# Side-chain replacements in a minibinder against a DksA/TraR zinc finger protein

The binder covers a largely nonpolar surface of helices and adjoining loops on a bacterial DksA/TraR C4-type zinc finger domain-containing protein. It is 86 residues long and meets this surface mainly through its third and fourth helices.

Target sequence: MQYPKNLLQPIWEYLKKLETDLLTRKKQIAKEDPFADTARLNDNADDGTEAAEQFGHDQAEAMKGETEGVLSRVRGAMKRIDEGVYGKCMACGSMIDTDRLGIDPTAELCLSCAKKNNK

Starting binder: GGPGMTKREFAALFPDTEELERAVERLPPEYRYAYYLILSIIYHLYVRARRLGDYERAELVFEAYRKFREAIREAIEEAEEEAAAQ

The two are predicted to dock like this:
């Protein structure tokens, strides 16, 4: 089954903007990581300051990982639009329910297959 | 969060949506799927952006919706021409 690719172009463009925003956010997270400025890491502050810097670094790593996960899914969705298979369940080939894709436009599996797979 | 906008409320911002829906219903099922899929995506993205207070993103989705309407009108016209030619 083939549908007109022109219909998906506005969604592709939205996803492209989202990708750009996520890349900017990833750079901002890296800049705000206490470990990013070696001059600050070299000050020999007390144990409380070092603990706060480690906590801030751990939070930056978690946010970076989450952002990279969303980036990967956004890029996958854009690629599926380019390939003409967007909306097909990658496991069974059935069309994914429109409400599911409306809630998560990066979904790769229909609900049934998502429930059968461990992810 | 605040109350979400329903699909009917979202469509009311563009009152010729019902005309396009009727035209799409006369086309092969894959066109109907694509129409409702894209409208659902735009709706949920808009509602989510509004709920999060991300009004810049809400405007981007609105722009995407305007382009979507243009694209679907063109796709409907092309599909009707192809059907008439067969």

Every structure and binding outcome here comes from computation, and nothing has been measured. Each mutant is made from and compared with the incumbent, the best design up to that point. All replacements are in the binder.

## Helix 3 and the surface along it

R48N leaves computed binding about where it starts. The binder's Arg48 hydrogen-bonds to the backbone of target Ile103, whereas the shorter asparagine finds no lasting partner. The salt bridge from binder Lys7 to target Asp99 also disappears, suggesting that neither polar link is essential here.

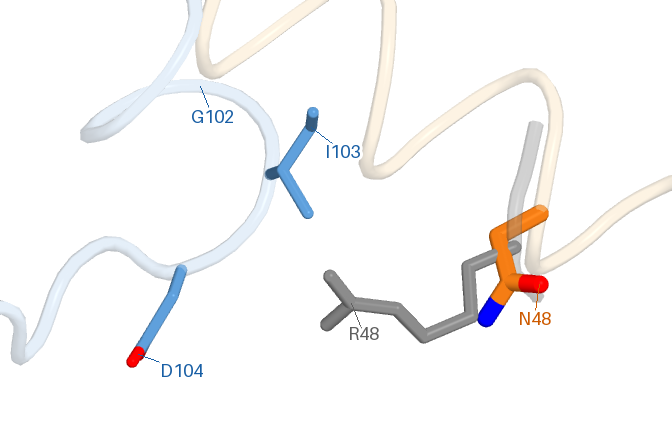
R48N beside target Gly102, Ile103 and Asp104, with the old side chain in gray, the new one in orange and target residues in blue. Dashes in these pictures mark polar contacts in a single prediction; the discussion ignores those that don't recur across predictions.

L45M comes out level in the prediction. Methionine lies against target Tyr14 as leucine does, so one sizeable nonpolar side chain appears to stand in for the other.

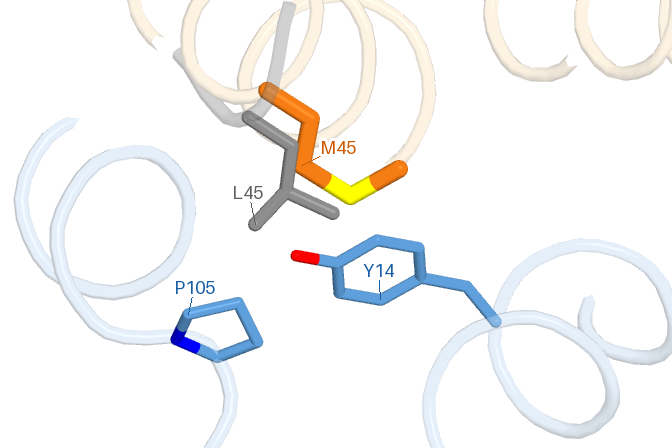
L45M with target Tyr14 and Pro105.

With S40A, the modelled interface is no better or worse. Alanine still touches target Thr98 but lacks the hydroxyl that bonds serine to its backbone. Binder Tyr31 gains contact with target Leu7, so the lost bond may be either minor or offset.

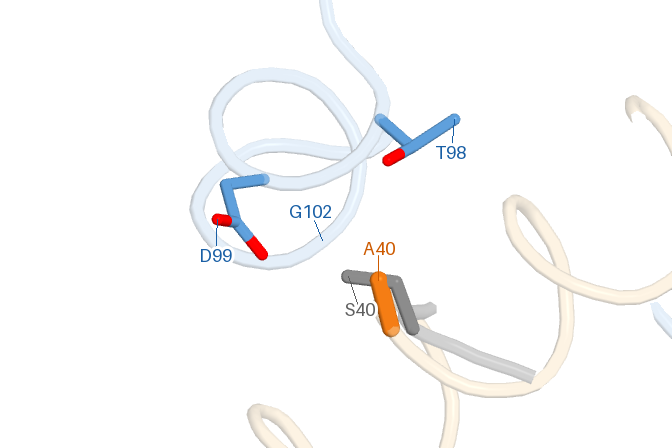
S40A near target Thr98, Asp99 and Gly102.

E30S makes no appreciable difference to predicted binding. Glutamate rests on target Met1 and the smaller serine on target Tyr3, an apparently even exchange along the target's N-terminal loop.

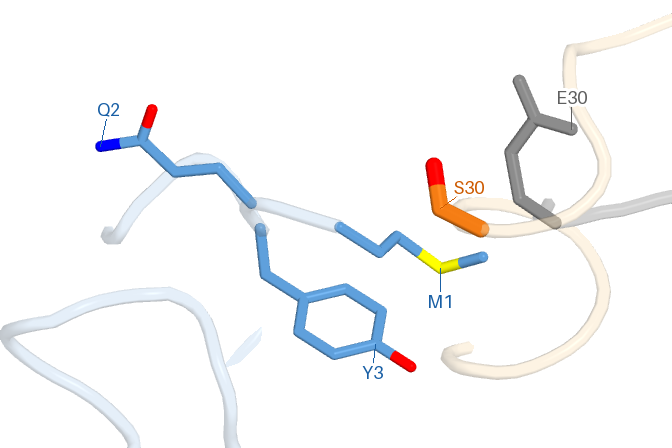
E30S alongside target Met1, Gln2 and Tyr3.

Computed binding holds steady with R48V. The valine side chain cannot reproduce arginine's hydrogen bond to target Ile103. Elsewhere, binder Tyr31 and Ala34 meet target Leu7, and Ala34 leaves target Tyr3. As with asparagine, the bond seems dispensable.

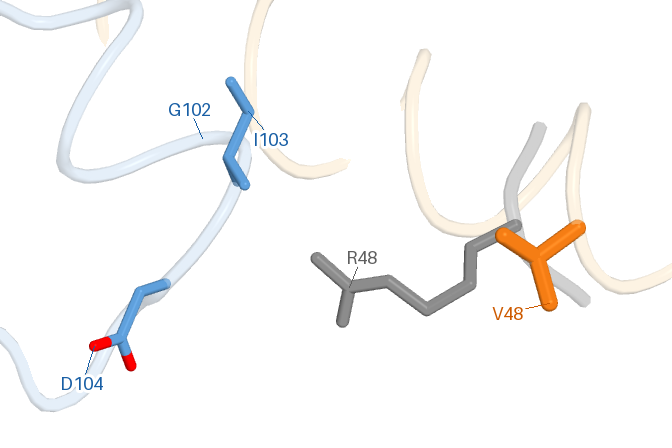
R48V with target Gly102, Ile103 and Asp104.

Y33F ties with the incumbent in the prediction. Binder Tyr33 lies against target Met95 and Thr98 and hydrogen-bonds to the backbone of Ile96. Phenylalanine, lacking the hydroxyl, keeps only Met95 of these and adds target Tyr3, while the binder's Lys7 salt bridge lapses. The starting design remains the incumbent.

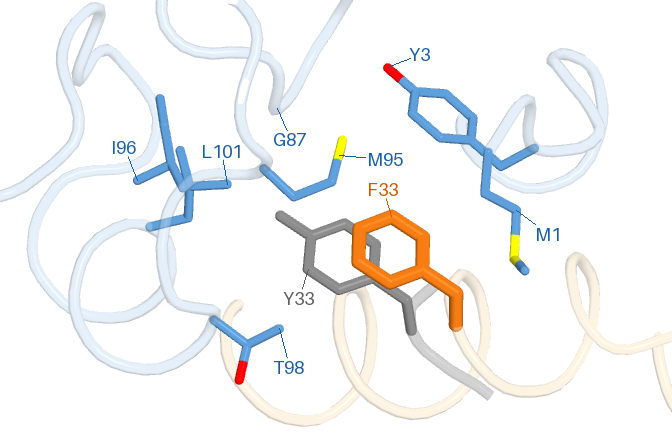
Y33F among target Tyr3, Met95, Ile96, Thr98 and their neighbours.

L45A is a better predicted binder and becomes the incumbent. Alanine retains leucine's contact with target Tyr14. Binder Tyr31 and Ala34 now reach target Leu7, and binder Leu37 reaches target Ile11, although binder Ile38 loses target Leu7 and Leu8. Since methionine brings no gain at this position, reduced bulk may be what lets helix 3 settle more favorably.

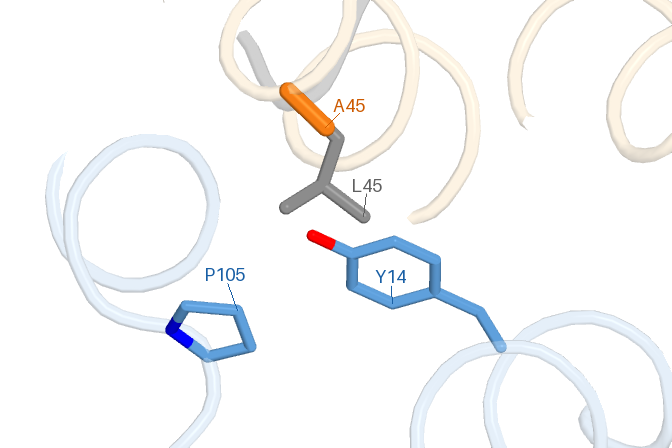
L45A next to target Tyr14 and Pro105.

## Around target Leu7 and Asp99

A75V, added to L45A, has little effect on computed binding. Alanine at this helix 4 position only grazes target Leu7, and valine does no more. Among the accompanying shifts, binder Phe68 takes up contact with Leu7 as binder Ala34 loses it, and binder Arg57 comes near the similarly charged target Lys17.

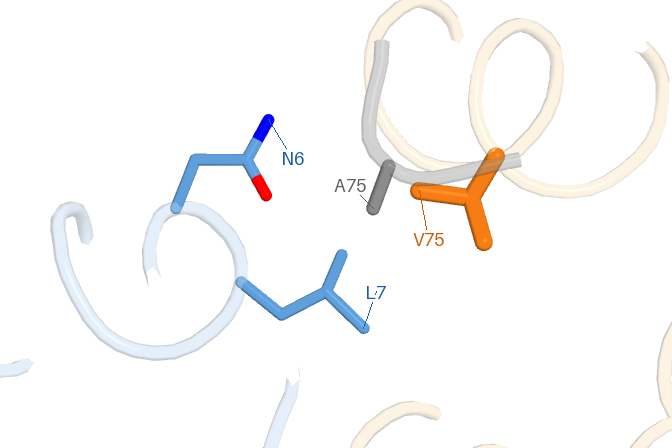
A75V near target Asn6 and Leu7.

The modelled interface deteriorates with S40Q. Glutamine keeps serine's contact with target Thr98 and extends to Asp99, but that aspartate loses its salt bridge to binder Lys7. Despite gains elsewhere, binder Ala34 and Leu37 also part from target Leu7 and Ile11, respectively. Given the earlier tolerance of alanine, the longer side chain plausibly disturbs the seating of the helix.

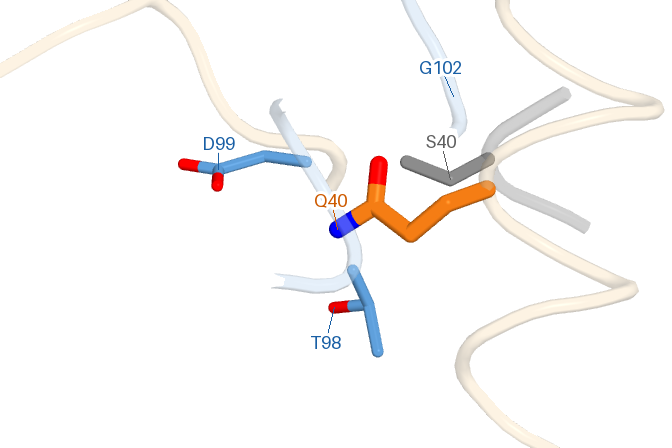
S40Q with target Thr98, Asp99 and Gly102.

## The patch at target Pro10 and Ile11

I38A neither raises nor lowers predicted binding in the L45A background and is not retained. Alanine touches target Ile11 as isoleucine does. Binder Ile42 gains contact with Ile11 while binder Leu37 loses it, binder Glu30 meets target Gln2 and Tyr3, and the Lys7 salt bridge breaks. These changes appear to balance.

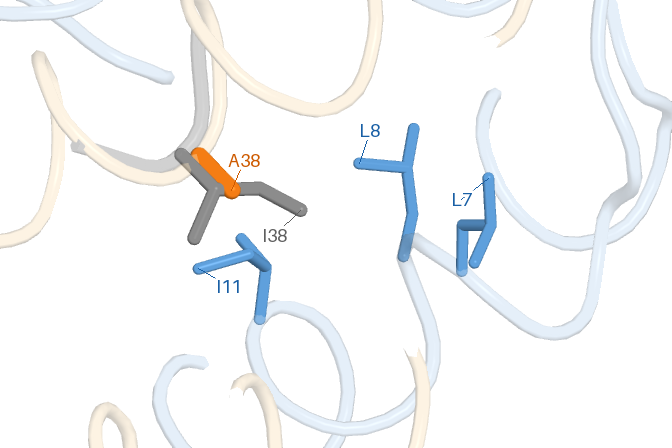
I38A beside target Leu7, Leu8 and Ile11.

Computed binding goes up with I42F, making I42F/L45A the incumbent. Isoleucine has no consistent target contact in the preceding design, whereas phenylalanine reaches target Pro10. Aromatic rings pack well against proline, which may explain the gain. Binder Arg48 also recovers its bond to the backbone of target Ile103.

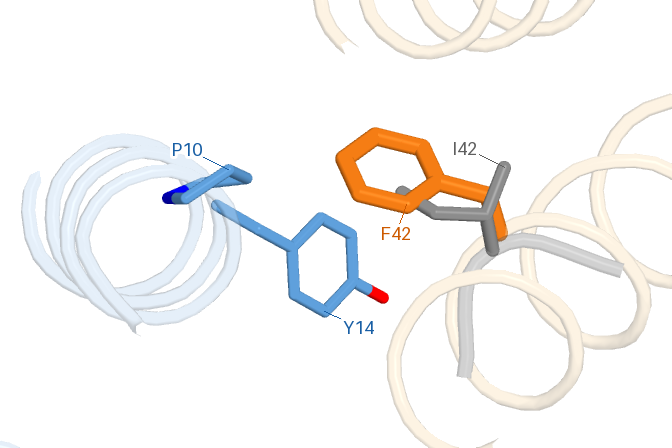
I42F with target Pro10 and Tyr14.

I38L comes out behind in the prediction. Isoleucine spans target Pro10 and Ile11, but leucine holds only Ile11, and binder Glu30 loses target Tyr3. The two side chains are isomers, so the cost probably reflects shape, with leucine branching farther from the backbone.

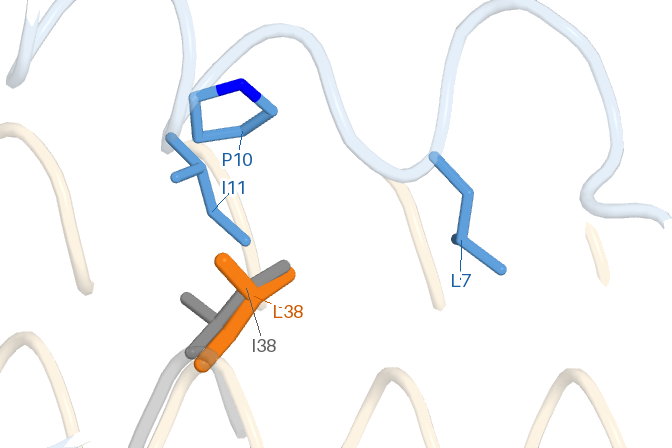
I38L near target Leu7, Pro10 and Ile11.

When I38A is made in the I42F/L45A background, the modelled interface improves. Alanine gives up target Pro10 and only brushes Ile11, but binder Phe42 now packs against Ile11, and binder Phe68 against target Leu7. Only Phe42 distinguishes this mutant from the earlier, neutral I38A, which suggests that the small residue makes room for the ring one helical turn away. I38A/I42F/L45A is carried forward.

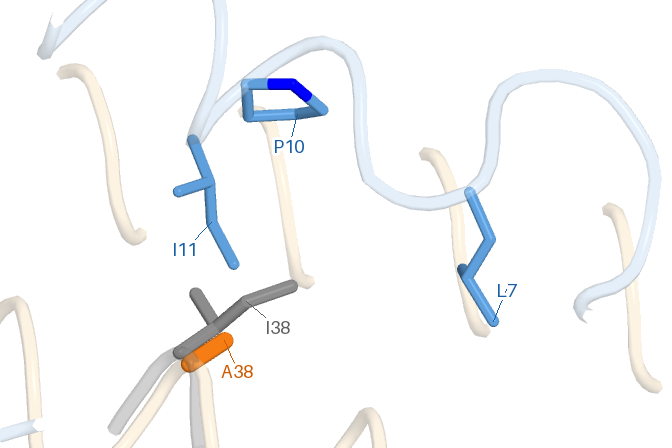
I38A with target Leu7, Pro10 and Ile11.

## Polar contacts and the periphery

K7L is about as good a predicted binder as the incumbent. Leucine on helix 1 cannot form lysine's salt bridge with target Asp99 and makes no stable contact in its place. The ion pair seems to contribute little, as is common where water competes for charged groups.

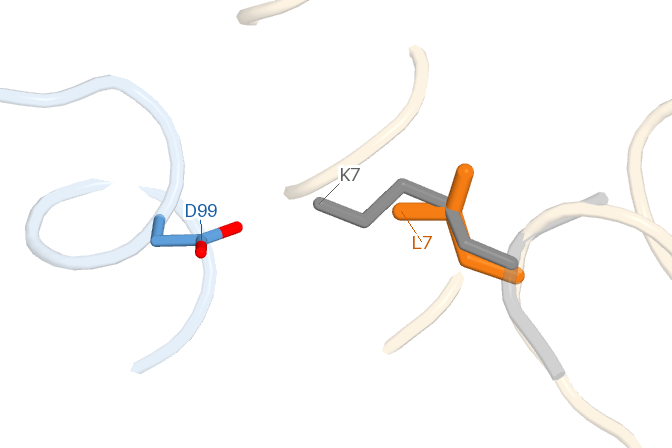
K7L and target Asp99.

Computed binding goes down when Y33F is made in this incumbent. Binder Tyr33 now nestles among target Met1, Tyr3, Gly87, Met95 and Thr98, hydrogen-bonding to the backbones of Gly87 and Ile96. Phenylalanine forfeits those bonds and the packing with Met1 and Gly87. The tyrosine is more fully engaged than in the starting design, which may be why removing its hydroxyl is costly only here.

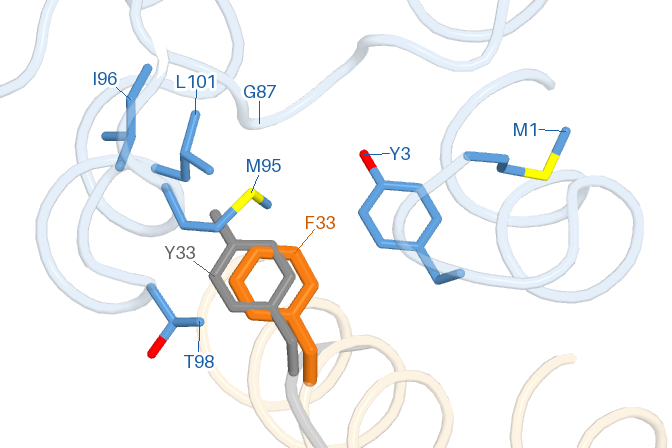
Y33F with target residues including Met1, Tyr3, Gly87, Met95 and Ile96.

E80R leaves the prediction essentially unchanged. Neither glutamate nor arginine engages the target from this helix 4 position, so the charge reversal has no evident partner to act on.

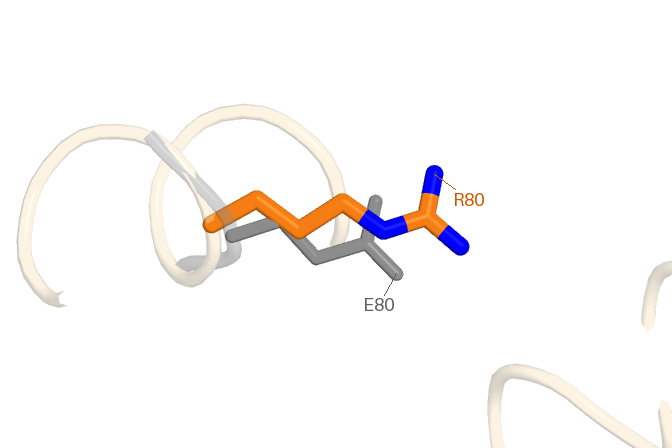
E80R, with no target residue near enough to be drawn.

## The target helix from Asn6 to Ile11

A71L draws level with the incumbent in computed binding and is not kept. Alanine only skims target Leu7 and Pro10, while leucine packs against both and against Asn6. The contacts do not explain why this fuller packing brings no benefit.

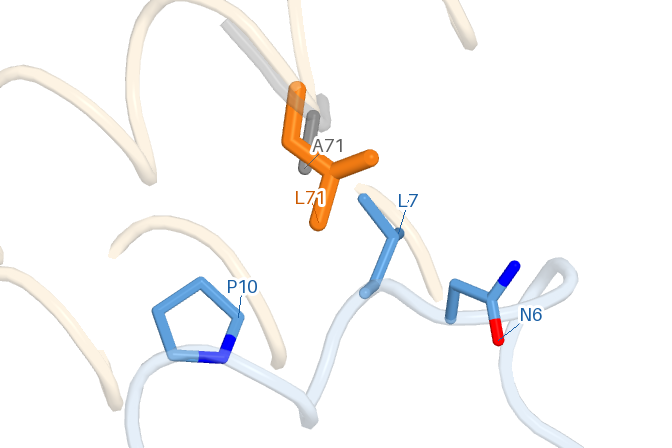
A71L beside target Asn6, Leu7 and Pro10.

A38Y is a far poorer predicted binder. Where alanine hardly reaches target Ile11, tyrosine presses on Leu7, Pro10 and Ile11 and hydrogen-bonds to the Leu7 backbone. However, binder Phe42 loses target Ile11, binder Ala34 loses target Tyr3, and binder Tyr33 loses its bond to target Gly87. The large ring probably makes its contacts by displacing more useful ones.

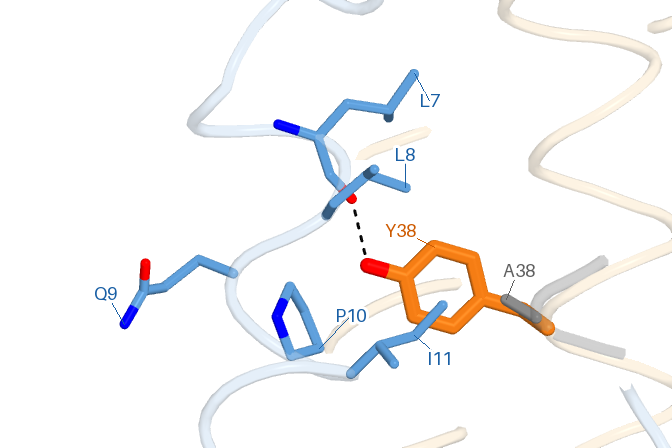
A38Y alongside target Leu7, Leu8, Gln9, Pro10 and Ile11.

## The interface as a whole

The best design overall is I38A/I42F/L45A. It comes out far ahead of the starting binder in the prediction, and its interface is modelled with confidence.

Final binder: GGPGMTKREFAALFPDTEELERAVERLPPEYRYAYYLALSIFYHAYVRARRLGDYERAELVFEAYRKFREAIREAIEEAEEEAAAQ

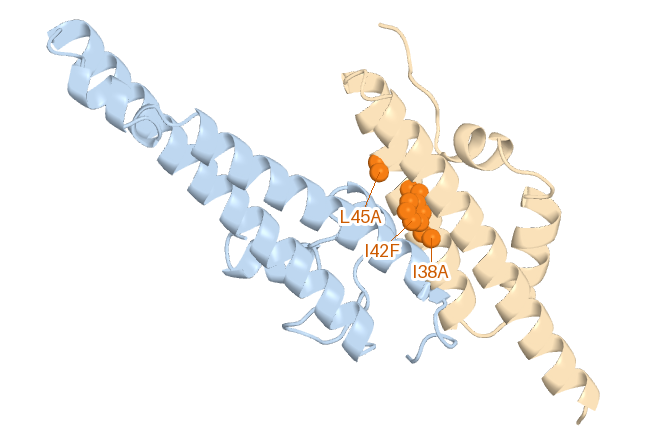
The final complex, with the target in pale blue, the binder in pale orange and side chains that differ from the start as orange spheres.

The predictions favor a binder whose helix 3 presents a closely fitted nonpolar face. Binder Leu37 and Ile41 together cover target Ile11, Tyr14, Tyr86, Leu101 and Gly102, while Phe68 and Ile72 on helix 4 cover target Leu7. None of these binder residues is varied, so their role is inferred from contacts alone. Among the tested positions, the preferences are phenylalanine at 42, against target Ile11 and Tyr14, flanked by alanines at 38 and 45. Position 33 is best left as tyrosine, whose hydroxyl can bond to the target's loop backbone, and position 40 is best kept small.

The charged binder residues at 7, 30, 48 and 80 tolerate the replacements tried, and larger nonpolar residues at 71 and 75 add no clear benefit. The changes to avoid, according to the predictions, are glutamine at 40, loss of the Tyr33 hydroxyl once it is fully engaged, and bulk at 38 beside Phe42, above all a tyrosine ring.